# Minibinder variants against an Azohydromonas PEP-CTERM protein

The target was the PEP-CTERM sorting domain-containing protein from *Azohydromonas caseinilytica*.

Target sequence: MTVSPLPRVSERPTTFTVVDLNNENQLLASATIQGSDGQIRSGYVIYDDGRYRPLNPSGSIRGALTARAFNDQGAVVGLKFVGPNRDRAHAIVWRDGTTRDLNDFMAPDPSGATWELIDAWDINERGQIVGIGRLGDVTNARGFIATPVPEPGGWALLLAGLGVLGWKARRAGPARS

Starting binder: LHDVDYSFYTLEELARFALAAAASPHAEREIERDGTRYRVRARLVPFIAPDGSRRHQLELRPTPIN

Predicted starting complex, target first:
């Protein structure tokens, strides 16, 4: 089995959008390239000092992953579509070529209610993630903050709900810039 | 009115323009294309993406230099 080629820095894209910048002069961008074979490739890339790292190294530029933000440690947050019809979104984190579904890392809720984390909007340098999810049923969407905590064999997310929409309504740039 | 032809530039050039524009309101970088040198002025222009998030378009103005 062979892995598809990575995007080349010499290729000339037809679209280019800045998604996020961090404090380490690194760029998270979205680009569309029409290759010499006629294939259209679109995807997210991290640029750092002459190197591009595609978020999908198999060469599938648009896979199921949407990137929203990243931090100085190269962790990218966003969503992917899941389920048999790819009709639900789950919040994700990507780091070092690996995408993890945040829903797989939640600490147990003693009440028995279950969060479904839908989209991750931002991440800070302590790895705390904010976004939107549902608690208990699909109609009760609300904001969440997820805080990583150590566990044997890895880490888990301690979840808390956010208050009504104040953060979302501000429309200002992220505080981390 | 500024339409940007991104296919005039490589991915590496675009990244360097974006980083320069983030660091300075007067960002300029030089490139060479087909034997001609250009001074390229770069800035980031905010816009609202369809999902409601604030993103930036990279605006570029090339001028030949001789």
């Amino acid at each position: 089995m062979t892995v598809s080629p990575l995007p080349r820095v010499s290729e000339r894209p037809t679209t280019f959008t800045v998604v996020d910048l961090n404090n380490e002069n690194q760029l998270l961008a979205s680009a569309t390239i029409q290759g010499s074979d006629g294939q259209i490739r679109s995807g997210y890339v991290i640029y750092d000092d002459g190197r591009y790292r595609p978020l999908n190294p198999s060469g599938s530029i648009r896979g199921a992953l949407t990137a929203r933000a990243f931090n100085d440690q190269g962790a990218v947050v966003g969503l992917k579509f899941v389920g048999p019809n790819r009709d639900r979104a789950h919040a994700i984190v990507w780091r070092d070529g690996t995408t993890r579904d945040l829903n797989d890392f939640m600490a147990p809720d003693p009440s028995g209610a279950t969060w479904e984390l839908i989209d991750a909007w931002d991440i800070n340098e302590r790895g705390q993630i904010v976004g939107i999810g549902r608690l208990g049923d699909v109609t009760n969407a609300r904001g969440f903050i997820a805080t990583p905590v150590p566990e044997p064999g890895g880490w888990a997310l301690l979840l808390a709900g956010l208050g009504v929409l104040g953060w979302k309504a501000r429309r200002a740039g992220p505080a981390r810039s | 009115l500024h339409d940007v032809d991104y296919s005039f530039y490589t991915l590496e050039e675009l990244a360097r323009f974006a980083l320069a524009a983030a660091a300075s309101p007067h960002a300029e970088r030089e490139i060479e294309r087909d034997g001609t040198r250009y001074r390229v002025r770069a800035r980031l222009v905010p816009f609202i993406a369809p999902d409601g998030s604030r993103r930036h378009q990279l605006e570029l103005r090339p001028t030949p230099i001789n």

All structures and binding outcomes below were predicted computationally, not measured at the bench.

## L11P+L44N

Changing the starting binder by L11P+L44N was strongly disfavored by the calculation. Binder L11, in the first helix, had nestled against target V9, P13, F16 and Y52 and formed backbone hydrogen bonds, while L44, on the binder's second strand, touched target V18. The variant could not be placed reliably. Proline lacks a backbone NH and asparagine is polar, so either change could have been responsible.

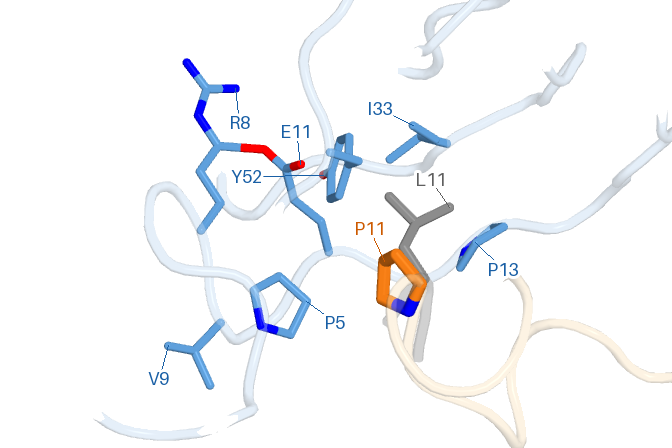
L11P near target V9, P13 and Y52, with the old side chain gray, the new one orange and target residues blue. In every panel, a dashed line is a polar contact in that particular model; only those that persist from model to model count as bonds in the text.

## A18Q+L58F

A18Q+L58F ranked far below the baseline, still the starting design. The binder's helical A18 had rested on target L27, and its third-strand L58 on target F16. No dependable binding mode emerged. Both replacements are larger and may have crowded these nonpolar contacts.

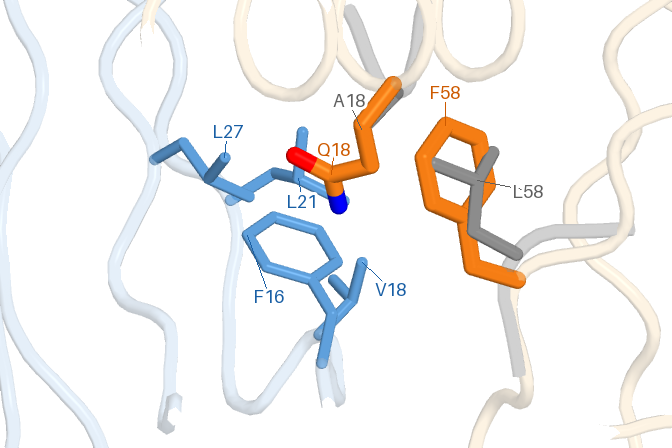
A18Q+L58F overlaid on the earlier pose, beside target F16, V18, L21 and L27.

## D3H+T63E

D3H+T63E was predicted to boost binding and became the baseline. Neither binder position, 3 in a loop or 63 in the third strand, contacted the target consistently before or after. Binder R55 gained a hydrogen bond to target Y44, but the contacts did not reveal how either change might have helped.

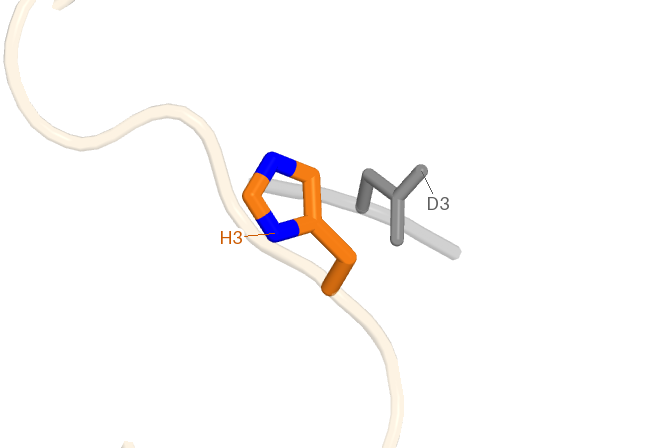
D3H, with no target residue close enough to draw.

## R61E

The R61E variant ranked lower than the new baseline. This charge reversal on the binder's third strand involved no lasting target contact in either form. Binder L11 even recovered backbone hydrogen bonds to target V9 and E11 that this baseline lacked, leaving the decline unexplained.

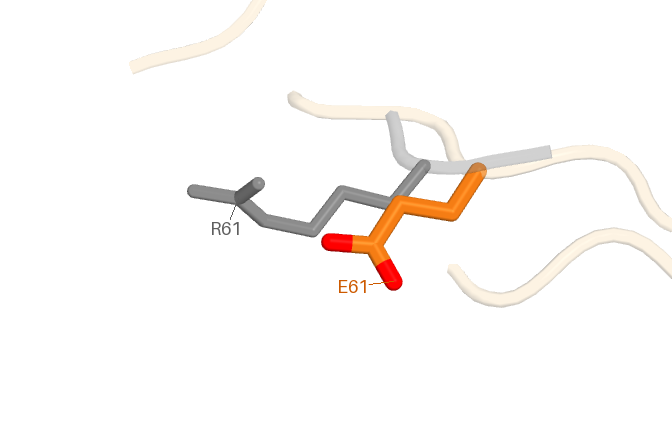
R61E, with no target residue within drawing range.

## L11I

The calculation disfavored L11I. Isoleucine in the binder's helix still met target P13, I33 and Y52, but lost the packing against F16 and the backbone hydrogen bond to Y52. The two side chains are isomers, so shape probably mattered: branching next to the backbone seemed to suit this pocket poorly.

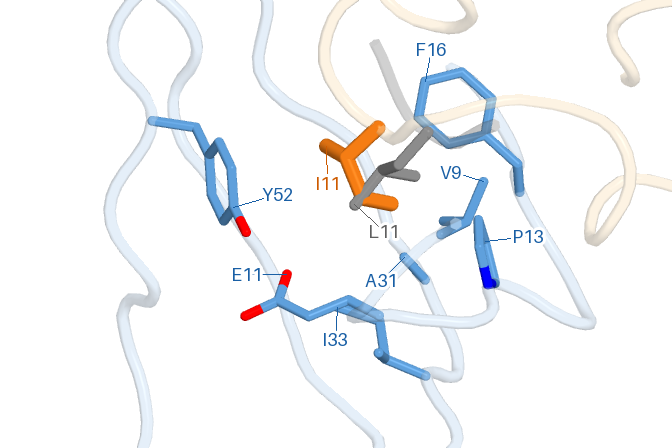
L11I among target P13, F16, I33 and Y52.

## E12D

E12D left the ranking about level and was not adopted. In the binder's helix, glutamate had both lain against target Y47 and hydrogen-bonded to it. The shorter aspartate kept only the hydrogen bond. A new bond from binder R16 to the same tyrosine may have offset the lost packing.

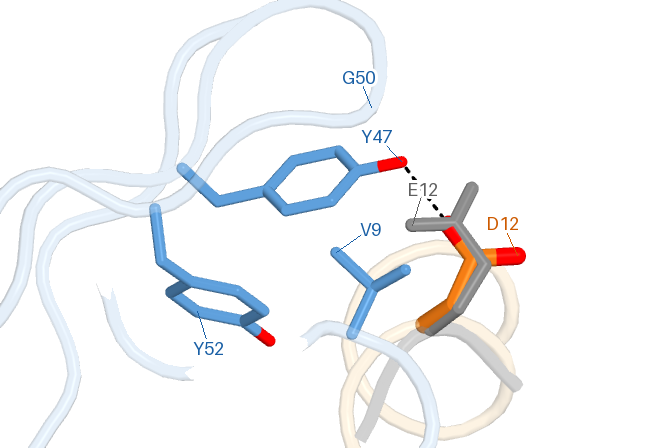
E12D beside target V9, Y47, G50 and Y52.

## Y6E

Y6E made little difference to predicted binding, and the baseline stayed. The binder's loop tyrosine had covered target T15 and F16, whereas glutamate found no stable partner. Nearby contacts shifted, perhaps in compensation: binder S7 traded a hydrogen bond to the backbone of target P13 for one to that of R12, and binder T10 reached target S10.

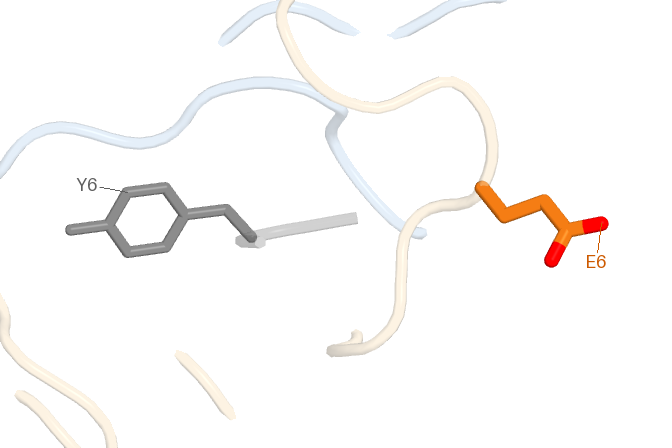
Y6E with the old binder overlaid on the new pose and no target residue near enough to show.

## H56L

H56L ranked higher and was carried forward alongside D3H+T63E. On the binder's third strand, both residues touched target V18 and shared a backbone hydrogen bond with it. Leucine plausibly offered that valine a better nonpolar partner. Farther away, binder T10 gained contact with target S10, and binder L11 gained packing and a backbone hydrogen bond with target V9.

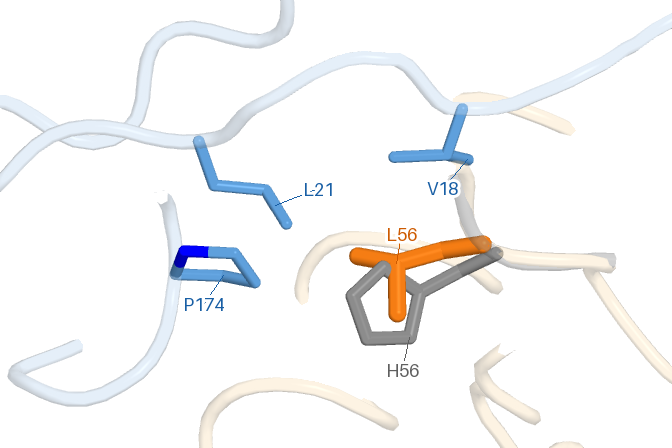
H56L beside target V18, L21 and P174.

## S53N

S53N ranked about even with the updated baseline and was set aside. Either small polar residue on the binder's third strand could hydrogen-bond to target R68. The salt bridge from binder D51 to that arginine disappeared, as did the hydrogen bond from binder E12 to target Y47, at no evident net cost.

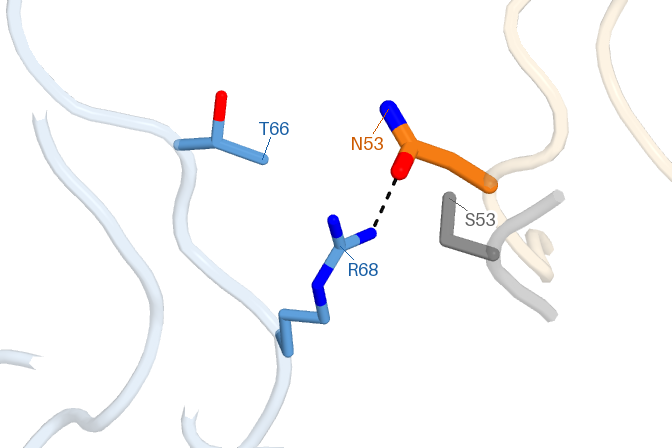
S53N next to target T66 and R68.

## E12V+L44N

E12V+L44N was predicted to diminish binding. Valine in the binder's helix still touched target V9, but lost the backbone hydrogen bond there and both interactions with target Y47. Asparagine at binder position 44 only grazed target V18, where leucine had packed. Losing either a polar partner for the tyrosine or a nonpolar one for the valine could account for the result.

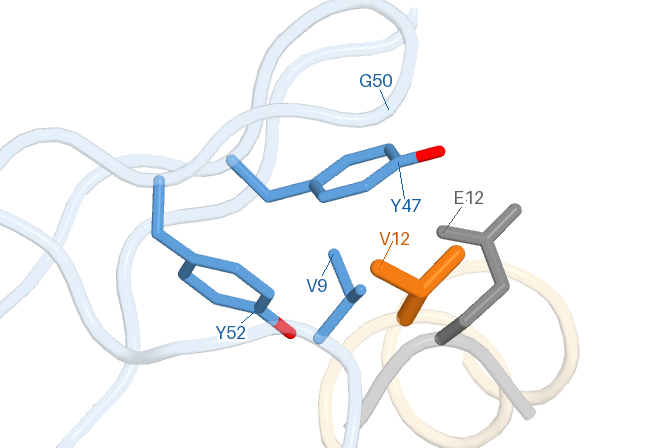
E12V near target V9, Y47, G50 and Y52.

## Y9H+L14F

Y9H+L14F fell far below the baseline in rank. The binder's loop Y9 had only brushed target E11, R12 and P13, while its helical L14 sat against target P13 and F16. The variant's placement was too uncertain to read contacts from. Phenylalanine may have been too bulky, but its effect could not be separated from that of the histidine.

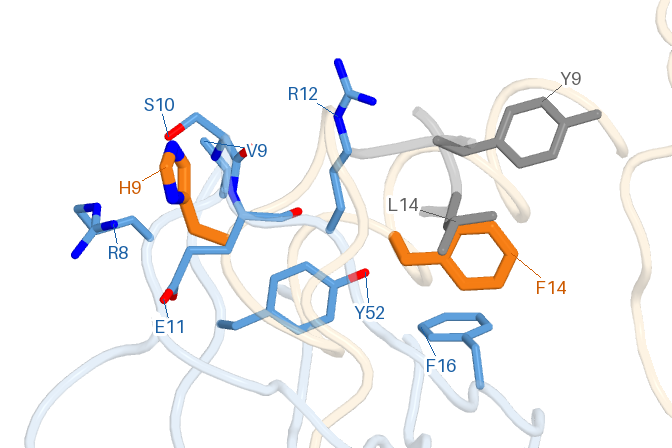
Y9H+L14F overlaid on the earlier pose, near target E11, R12, F16 and Y52.

## L11V+L56R

The calculation heavily disfavored L11V+L56R. Valine at binder position 11 preserved the backbone hydrogen bonds to target V9 and E11 but no longer reached F16, I33 or Y52. Arginine at binder position 56 formed a salt bridge with target D20 in place of the backbone bond and packing with V18. The new charge pair apparently could not repay the losses at the two sites.

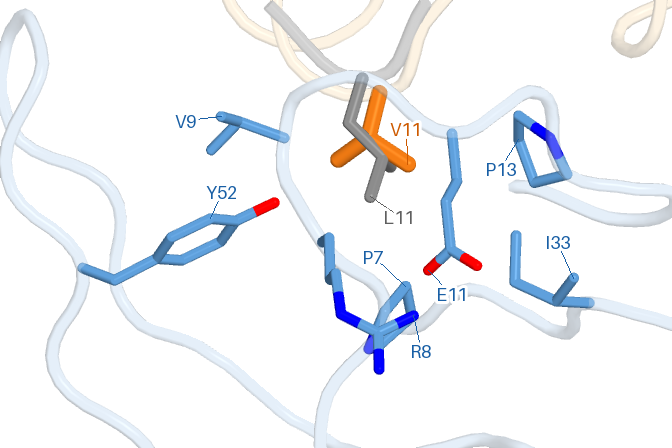
L11V among target V9, E11, P13, I33 and Y52.

## L11N+A18L

L11N+A18L was predicted to diminish binding sharply, and yielded no trustworthy arrangement of the complex. Asparagine would put a polar amide where binder L11 had met target F16, I33 and Y52. Leucine would add bulk where binder A18 had met target L27, as glutamine would have earlier. Either mismatch was plausible.

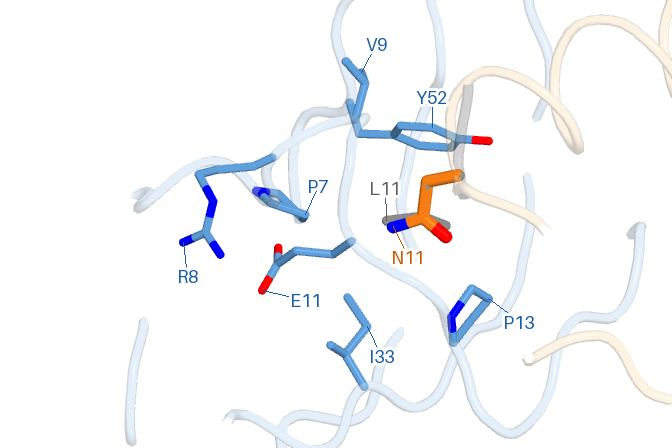
L11N overlaid on the earlier pose, near target V9, P13, I33 and Y52.

## L14A+L56R

The L14A+L56R variant ranked much lower. Trimming binder L14 to alanine removed its contact with target P13 but left the one with F16. This time binder R56 retained both the backbone bond and the packing with target V18. Thinner helix packing, a charge beside that valine, or both may have outweighed new contacts made by binder Y6.

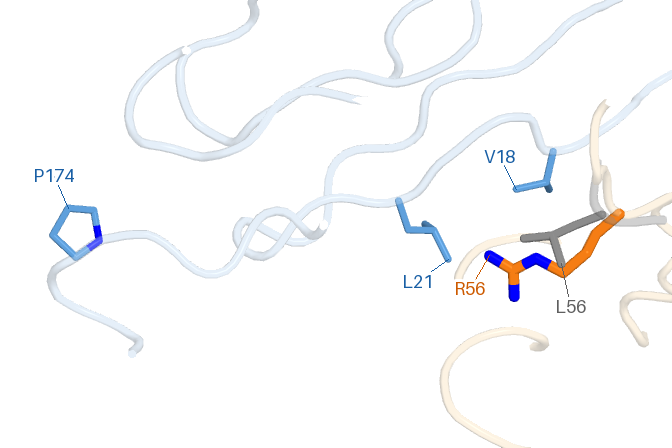
L56R beside target V18, L21 and P174.

## Y9K

Y9K alone was strongly disfavored by the calculation. Lysine in this binder loop left the bound position unresolved, although tyrosine had only skimmed target E11, R12 and P13. Such light contacts did not explain so large a drop. The tyrosine may instead have helped shape the loop leading into the helix.

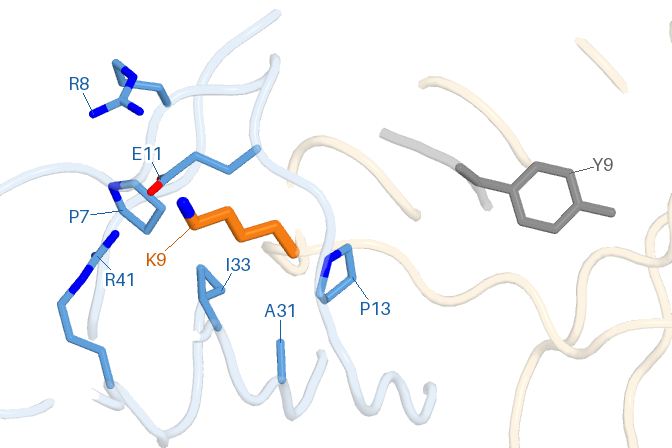
Y9K overlaid on the earlier pose, near target R8, E11, P13 and R41.

## Y9F

Y9F ranked lower, though less drastically than Y9K. Phenylalanine made only a glancing contact with target P13, and binder E12 lost its hydrogen bond to target Y47. Together, the variants at binder position 9 suggested that both tyrosine's six-membered ring and its hydroxyl contributed.

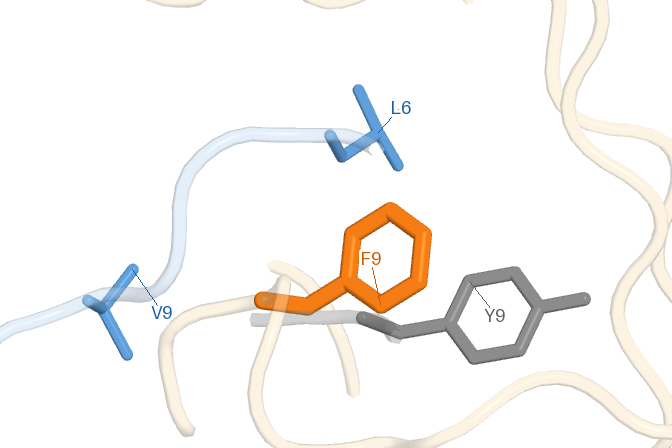
Y9F near target L6 and V9.

## L11M+R55I

L11M+R55I was roughly neutral in the calculation and was not kept. Methionine preserved the contacts of binder L11 and also reached target P7 and A31, as might be expected of a long, flexible, nonpolar chain. Isoleucine at binder strand position 55 still touched target T17, but lost arginine's packing with V19 and hydrogen bonds to Y44 and the A67 backbone. The changes may each have been harmless, or may have cancelled out.

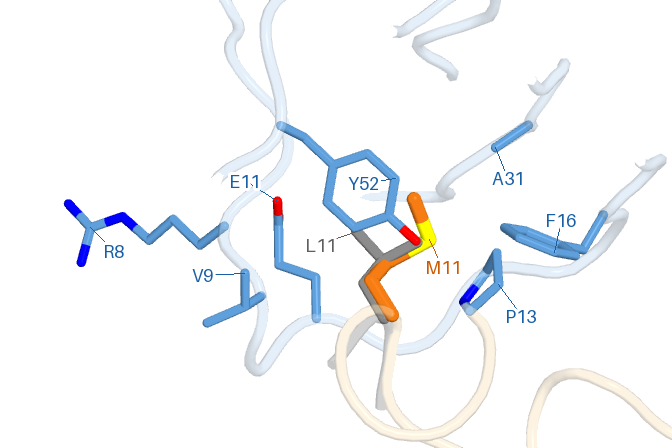
L11M among target V9, P13, F16, A31 and Y52.

## D3H+H56L+T63E

The best design carried D3H+H56L+T63E and ranked far above the start, with a confidently predicted interface.

Final binder: LHHVDYSFYTLEELARFALAAAASPHAEREIERDGTRYRVRARLVPFIAPDGSRRLQLELRPEPIN

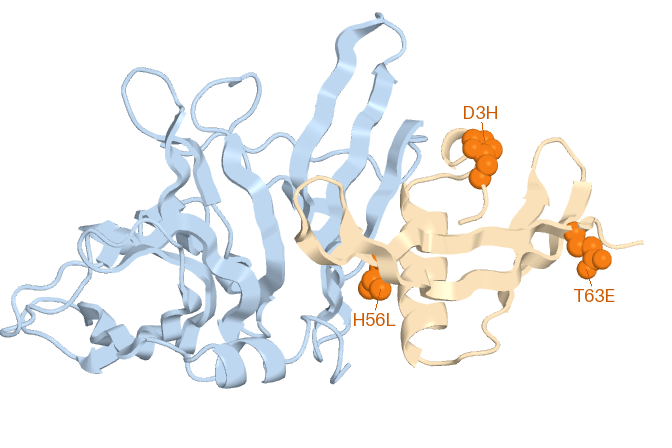
The final complex, with the target pale blue, the binder pale orange and the D3H+H56L+T63E side chains as orange spheres.

For the target pocket lined by V9, P13, F16, I33 and Y52, the predictions favored a long nonpolar residue at binder position 11: leucine, or possibly methionine. Around it they favored tyrosine at binder position 9 and accepted either acidic residue at 12, facing target Y47. Along the target's strand, they preferred leucine at binder position 56, backbone-bonded to target V18. Binder position 6 tolerated glutamate, and 53 took either serine or asparagine opposite target R68.

The clearest binder changes to avoid were L11I, Y9K, Y9F and R61E, each disfavored alone. Paired changes argued more tentatively for keeping leucine at binder positions 14, 44 and 58 and a small residue at 18, and against proline, valine or asparagine at 11 and arginine at 56.